Side-chain changes in a minibinder modelled against a YbaB/EbfC family protein

The target is a YbaB/EbfC family DNA-binding protein from Actinomycetes.

Target sequence: MVDVMGRTPEEFEEMLNAQIAEAERKAAAMNEFVATLESARVTGFDSRREVEVEVNQEGTMTRVSIDDEALEGSTSDLEEAIMEAYSDAGKNMSRFLREQGHRQFGGGDSAMGEFVDQISSRLEQLGR

Starting binder sequence: SSDEEIDRRLDLYEQLKALFGAMAFLADALSAPDDSPRDEIDLLRRFRDRLNSFVERLRELAR

Predicted starting complex, target first:
């Protein structure tokens, strides 16, 4: 007996099982990407590498480290160094997430690739 | 029967296809100007949870 598409029951079962396996692979990739995103921490520096800023995937500063050398200038110099380090951390996080999205989803025209690109583009604007 | 099991799997597969299509819609909606990284991440978590739920239902059918 064949279905409306001319397939035997066995051919239909094989097609269905292949589609289920594909859904399972997509679910596994999504789970891994979300876990990576939620645990991601990256740092950036000012041009003199005297200030280090750590950010998470939301762009929140989770740590700031300031070397004594950074305190030798004006407060305006220090403020600028902090903003530079924050901007650099955002760019580094954007790069990290683009790399992870490409690894997990192939980097093609997938909706997930576009979603990762949108998040990454916003992270590139941190500190501006 | 096998026919009934295949029918149930097809129903769930069609729901998964609709969920993947909804993900593409969500990506387009995130082009809207009033989004933030937190809102985007929450939508991603919601989609993950839906996807896992439907995969679990498919696994139940495979038993």
């Amino acid at each position: 007996m064949v279905d409306v598409m001319g397939r035997t029951p066995e051919e239909f079962e094989e097609m269905l099982n292949a589609q289920i396996a594909e859904a399972e692979r997509k679910a596994a990739a999504m789970n891994e990407f979300v876990a990576t995103l939620e645990s991601a921490r990256v740092t950036g520096f000012d041009s003199r590498r005297e200030v280090e800023v750590e950010v998470n995937q939301e762009g929140t500063m989770t740590r700031v480290s300031i070397d004594d050398e950074a305190l030798e200038g004006s407060t305006s110099d220090l403020e600028e160094a902090i903003m530079e380090a924050y901007s650099d951390a955002g760019k580094n996080m954007s790069r990290f997430l683009r790399e992870q999205g490409h690894r997990q989803f192939g980097g093609g025209d997938s909706a997930m690739g576009e979603f990762v690109d949108q998040i990454s583009s916003r992270l590139e604007q941190l500190g501006r | 029967s096998s026919d009934e099991e295949i029918d149930r799997r097809l129903d769930l597969y069609e729901q998964l296809k609709a969920l993947f299509g909804a993900m593409a819609f969500l990506a387009d909606a995130l082009s809207a100007p009033d989004d933030s990284p937190r809102d985007e991440i929450d939508l991603l978590r919601r989609f993950r949870d839906r996807l896992n739920s439907f995969v679990e239902r498919l696994r139940e059918l495979a038993r």

All structures and binding effects here are model predictions, and experiments might show otherwise.

The first mutant carries L44N, in the binder's second helix, and its interface with the target is predicted to be less stable than that of the starting design. Leu44 lies against the target's Met30, Phe33, Val34 and Phe115, whereas the asparagine mutant cannot be placed on the target with confidence. These apolar side chains offer an amide little to replace its hydrogen bonds to water, which probably explains the loss. The starting design remains the running best.

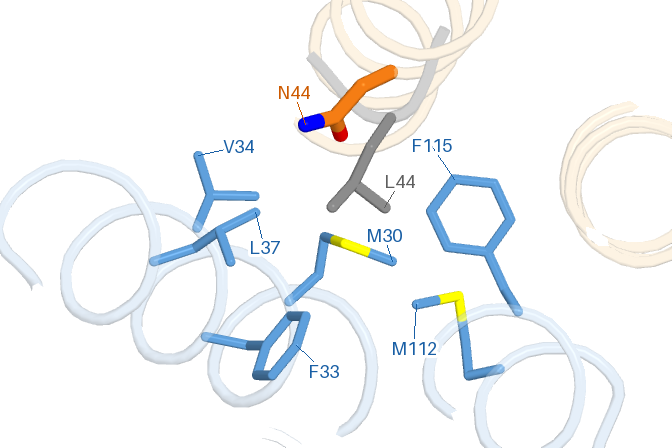
L44N, laid onto the earlier design's pose near target Met30, Phe33, Val34 and Phe115, with the old side chain gray, the new one orange and target residues blue. The close-ups each come from a single predicted structure, whose polar contacts are dashed; the text follows the consensus of the predictions, so the two can differ.

Carrying M23E in its first helix, the binder is predicted to bind better than the running best. Met23 touches the target's Met30 and Met112, while Glu23 rests against Ala111 instead. Nearby, binder Leu26 gains contact with target Met112 and binder Leu30 with target Gln118, and binder Asp28 is no longer close to the like charge of target Glu114. The benefit may come from this resettling of the helix more than from the glutamate's own contact. M23E is carried forward.

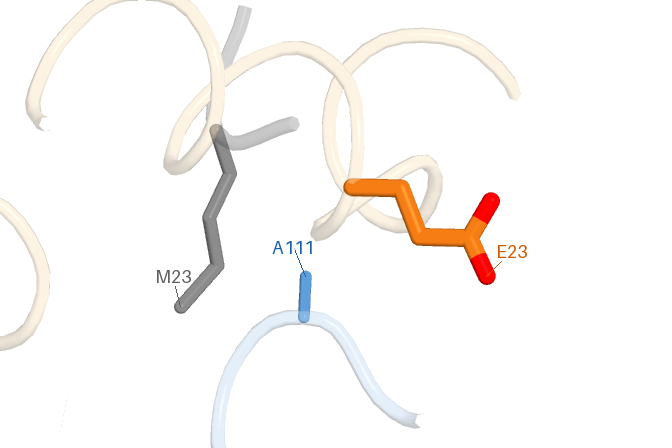
M23E beside target Ala111, with the old binder laid onto the new pose.

With L44Q, predicted affinity falls far below that of the running best. Leu44 is at this stage surrounded by the target's Met30, Phe33, Met112 and Phe115, and glutamine, like asparagine, leaves the binder without a reliable placement. A longer reach does not rescue the amide, which suggests that polarity is the difficulty at this site. Leucine stays.

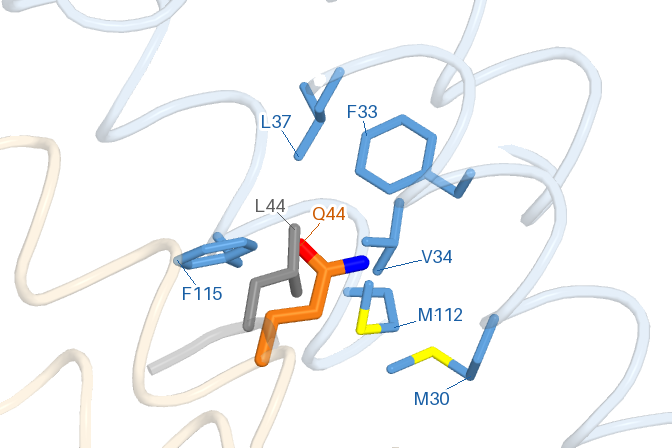
L44Q with target Met30, Phe33, Val34, Leu37, Met112 and Phe115.

After L58M, near the end of the second helix, the modelled interface is less stable. Both side chains touch the target's Ile20. Binder Leu12 gains contact with target Leu16, but binder Glu23 and Leu26 lose target Ala111 and Met112, respectively. Flexible, unbranched methionine may seat the binder less well than a branched residue, although the local contact does not explain the result. The change is dropped.

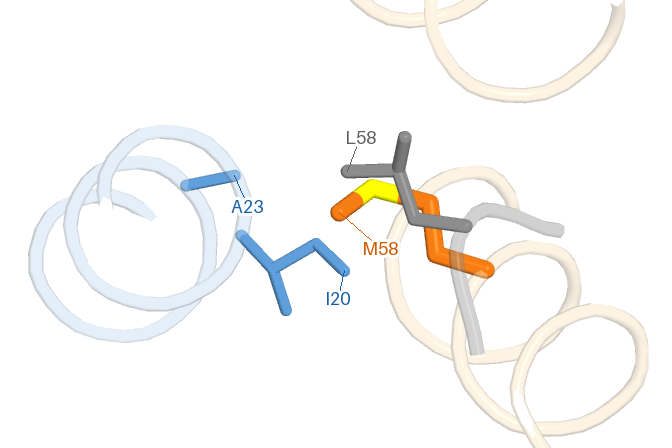
L58M with target Ile20 and Ala23.

Carrying E40L, early in the second helix, the binder has improved predicted binding. Glu40 forms a salt bridge with the target's Arg122 and a hydrogen bond with Gln118, but it also lies against the apolar Phe115 and Ile119. Leu40 gives up the polar bonds and nestles against Phe115, Gln118 and Ile119. Binder Pro37 now reaches target Leu123 and binder Arg45 pairs with target Glu58, while a few other contacts lapse. Covering this patch with an uncharged side chain seems to be worth more than the salt bridge. E40L joins the running best.

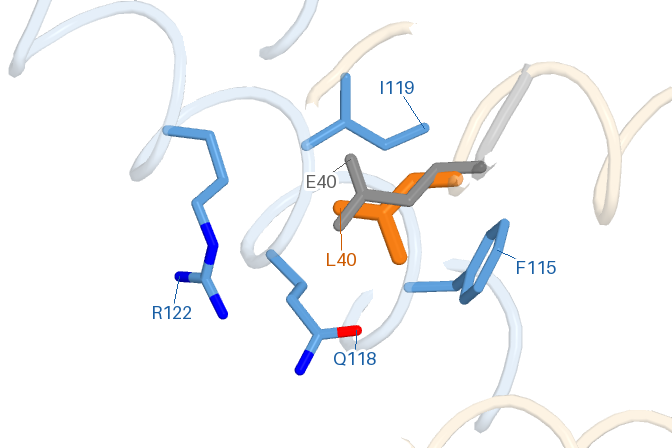
E40L with target Phe115, Gln118, Ile119 and Arg122.

The next mutant combines L26F and L61V, and its computed affinity roughly matches the running best. In the first helix, Leu26 touches the target's Ala111 and Met112, and the larger Phe26 touches Met112 and Phe115. Near the binder's C-terminus, Leu61 meets target Leu16, which the shorter Val61 only grazes. Both changes may be neutral, or their effects may cancel. Neither is kept.

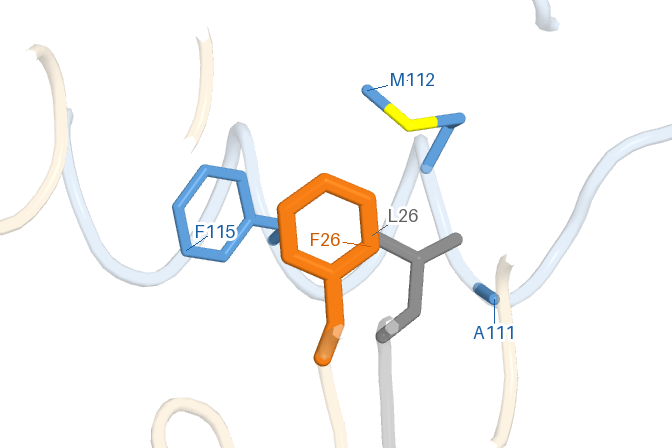
L26F with target Ala111, Met112 and Phe115.

When L19F, R38A, I41M and V55L are made together, the interface is predicted to be more stable. Leu19, in the first helix, has no lasting contact, but Phe19 spreads across the target's Ala23, Lys26 and Ala27, where the small alanines plausibly leave room for a ring. In the second helix, Ala38 still touches target Glu58, without the salt bridge that Arg38 made. Met41 keeps the partners of Ile41 (target Leu37, Gln57, Glu58 and Ile119), and Leu55 keeps those of Val55 (target Ala23 and Glu24).

The binder also shifts on the target. Its Arg9, Leu16 and Phe20 gain target Glu13, Ile20 and Glu22, respectively, while its Leu51, Phe54 and Leu58 lose contacts along the same target helix. No single change can be credited, and all four are carried forward.

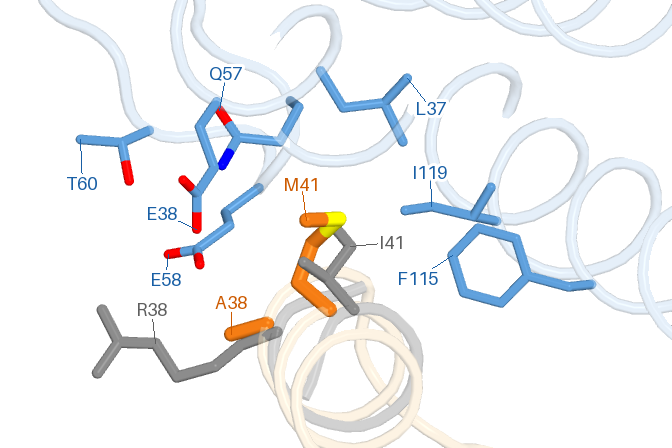
I41M and R38A with target Leu37, Glu38, Gln57, Glu58 and Ile119.

Carrying D35G and L58I, the binder is again expected to bind better than the running best. Position 35 lies in the loop between the binder's helices and hydrogen-bonds to the target's Arg122 through the backbone, so glycine preserves the bond and may let the loop bend more easily. Leu58 only brushes target Ala23 in the shifted arrangement, whereas Ile58 restores contact with Ile20. Binder Arg9 loses its contact with target Phe12. The gain could come from the loop, the branched isoleucine or both, and both changes are kept.

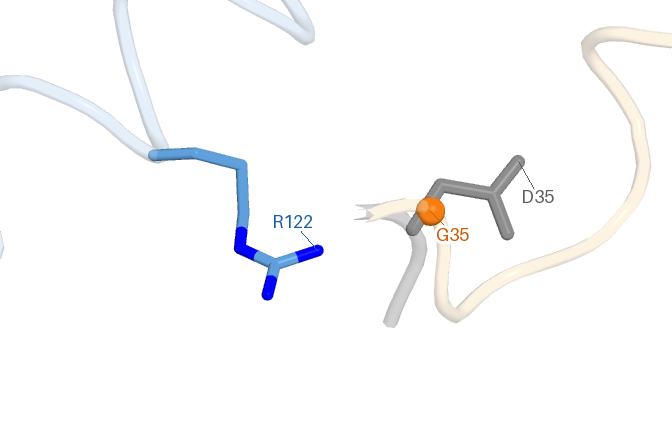
D35G with target Arg122.

With S31H, at the end of the first helix, predicted affinity stays level with the running best. Ser31 has no regular partner, and His31 just skims the target's Glu114. So marginal a contact probably adds little, and serine is retained.

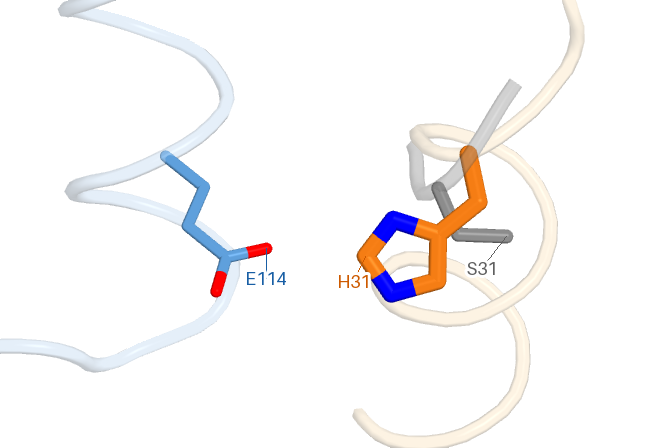
S31H with target Glu114.

After R9N, early in the first helix, the modelled interface is about as stable as before. Arg9 forms a salt bridge with the target's Glu13, while the shorter Asn9 lies against Phe12 and Leu16. The ion pair appears replaceable, perhaps because water competes for charges at the edge of an interface. The running best keeps arginine.

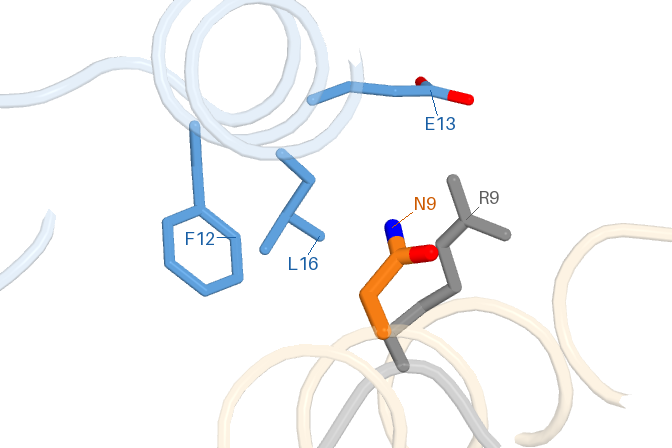
R9N with target Phe12, Glu13 and Leu16.

Carrying R9N together with L10M, the binder is essentially unchanged in predicted binding. Here Asn9 replaces the salt bridge with a hydrogen bond to the target's Glu13 and also touches Leu16. Met10 reaches target Phe12, where Leu10 had no persistent contact, but binder Glu5 comes near the like charge of target Glu13. Since R9N alone is also neutral, the methionine seems to bring no net benefit. The pair is set aside.

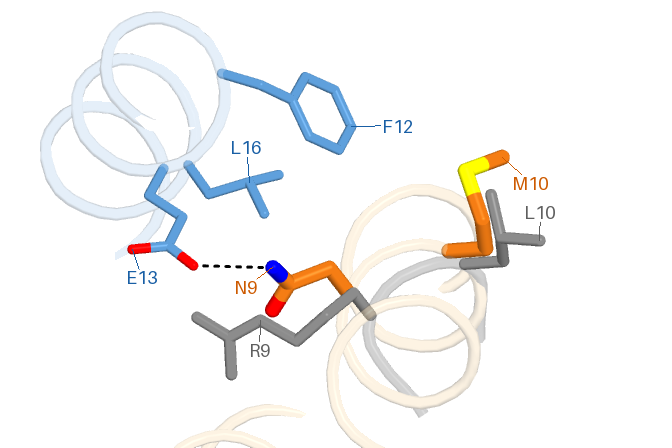
R9N and L10M with target Phe12, Glu13 and Leu16.

The D28A mutant, altered in the first helix, has a computed affinity similar to that of the running best. Neither aspartate nor alanine keeps in contact with the target. Asp28 already moved clear of target Glu114 with M23E, so there is presumably no repulsion left to relieve. Aspartate stays.

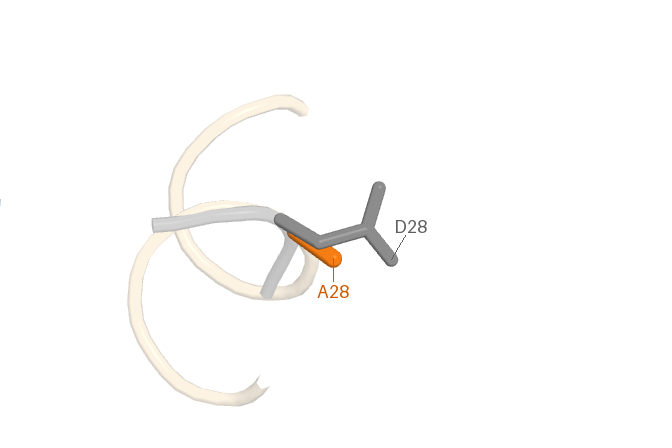
D28A, with no target residue close enough to be drawn.

After L16Y, A27V, L30Q and R45F together, the interface is predicted to be far less stable. In the first helix, Tyr16 touches the target's Ala23 in place of the Gln19 and Ile20 that Leu16 covered, and Val27 loses the faint contact of Ala27 with target Ala111. Leu30 lies against target Glu114, Phe115 and Gln118, with a backbone hydrogen bond to Gln118, and Gln30 holds none of these. In the second helix, Phe45 rests on target Val34 and Glu38 but cannot make the salt bridges of Arg45 with Glu38 and Glu58.

Binder Phe19 also loses target Ala23 and Lys26, and new contacts from binder Leu10, Tyr13 and Pro33 evidently do not compensate. The lost packing at position 30 and the lost charge pairing at 45 are both plausible causes, but the changes cannot be separated. None is kept.

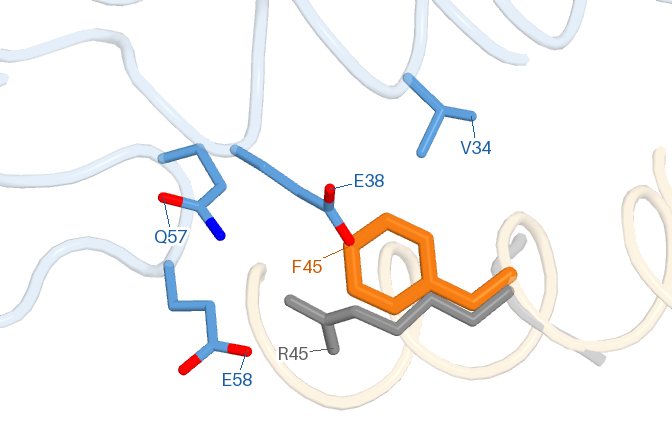
R45F with target Val34, Glu38, Gln57 and Glu58.

Carrying R59Q, late in the second helix, the binder is expected to bind about as well as the running best. The salt bridge from Arg59 to the target's Glu24 becomes a hydrogen bond from Gln59. A neutral donor appears to serve this carboxylate as well as a charged one, and arginine is left in place.

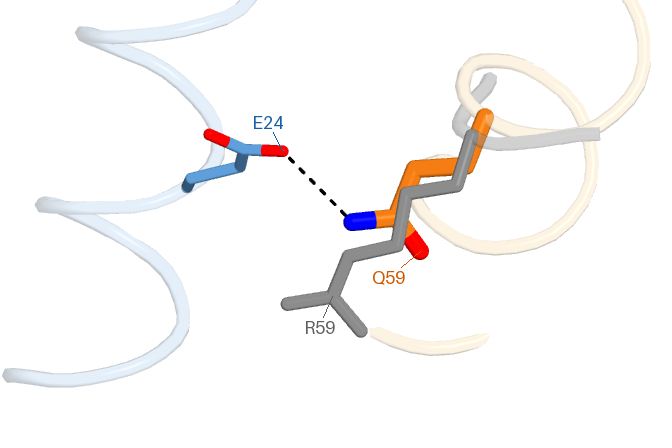
R59Q with target Glu24.

With R48H, in the middle of the second helix, modelled affinity is comparable to the running best. Both residues lie against the target's Met30, Asn31 and Val34. His48 adds a hydrogen bond to Asn31, but binder Asn52 loses its own bond to that residue, and binder Leu44 loses target Met30. The exchange looks roughly even, and the change is not adopted.

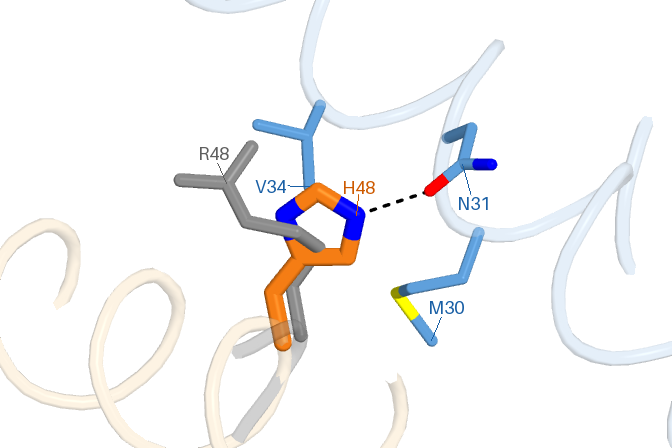
R48H with target Met30, Asn31 and Val34.

After L40Y, the predicted interface is about as stable as before. Tyr40 keeps the leucine's contacts with the target's Phe115, Gln118 and Ile119, extends to Arg122, and hydrogen-bonds to Gln118 and Arg122. Binder Asp34 also forms a salt bridge with that arginine. However, binder Leu30 lets go of target Gln118, and binder Leu44 of target Met30. The ring seems to suit the patch, but at some cost to its neighbours' contacts. Leu40 remains.

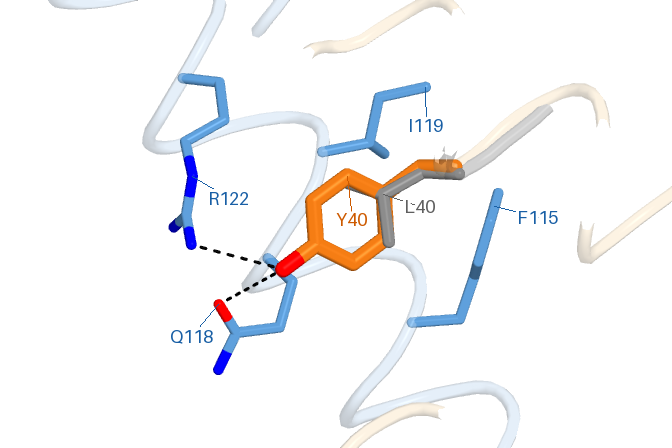
L40Y with target Phe115, Gln118, Ile119 and Arg122.

Carrying D3P and R9N, the binder shows no clear difference in predicted binding. Position 3, near the N-terminus, makes no sustained contact as either aspartate or proline. Asn9 touches the target's Phe12 and Leu16 and trades the arginine's salt bridge for a hydrogen bond to Glu13, in keeping with the earlier tolerance at this position. Neither change is carried forward.

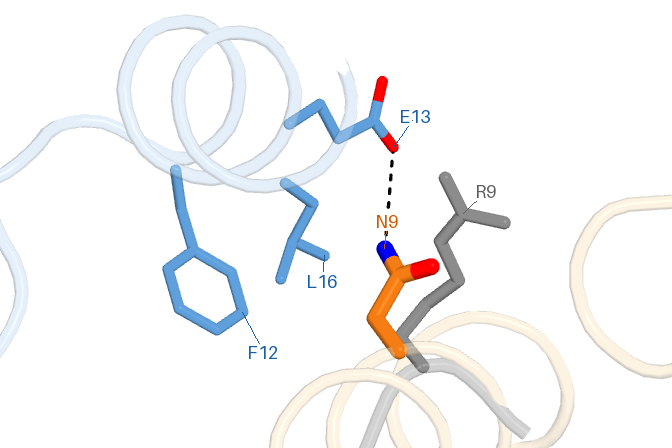
R9N with target Phe12, Glu13 and Leu16.

The best design overall is therefore the mutant that added D35G and L58I. It carries L19F, M23E, D35G, R38A, E40L, I41M, V55L and L58I, has a confidently modelled interface, and is predicted to bind far better than the starting design.

Final binder sequence: SSDEEIDRRLDLYEQLKAFFGAEAFLADALSAPDGSPADLMDLLRRFRDRLNSFLERIRELAR

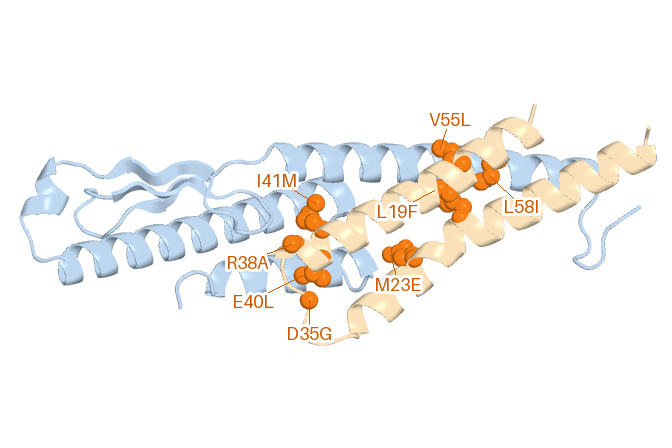
The whole final complex, with the target pale blue, the binder pale orange and the side chains that differ from the start as orange spheres.

Against this target, the predictions favor an apolar core built around binder Leu44, which fills the site formed by target Met30, Phe33, Val34, Met112 and Phe115. Beside it, position 40 does best with an uncharged side chain able to cover target Phe115 and Ile119, leucine and tyrosine serving about equally. Binder Leu30, Pro37 and Met41 extend this core. Along the target's long helix, the favored design places phenylalanines at binder positions 19 and 20 near target Ala23 and Lys26, Leu55 against Ala23 and Glu24, and the branched Ile58 against Ile20, though these choices were not tested singly.

Around the core, the predictions favor glutamate over methionine at binder position 23, where the final model shows a salt bridge to target Lys26 and a hydrogen bond to the backbone of Ala111. The best design also keeps binder Arg45 between target Glu38 and Glu58, and the loop backbone at Gly35 bonded to target Arg122. Binder positions 9, 28, 31, 48 and 59 tolerate the replacements tried, without gain. The predictions argue against an amide at 44, glutamate at 40, methionine at 58, and the combination of L16Y, A27V, L30Q and R45F.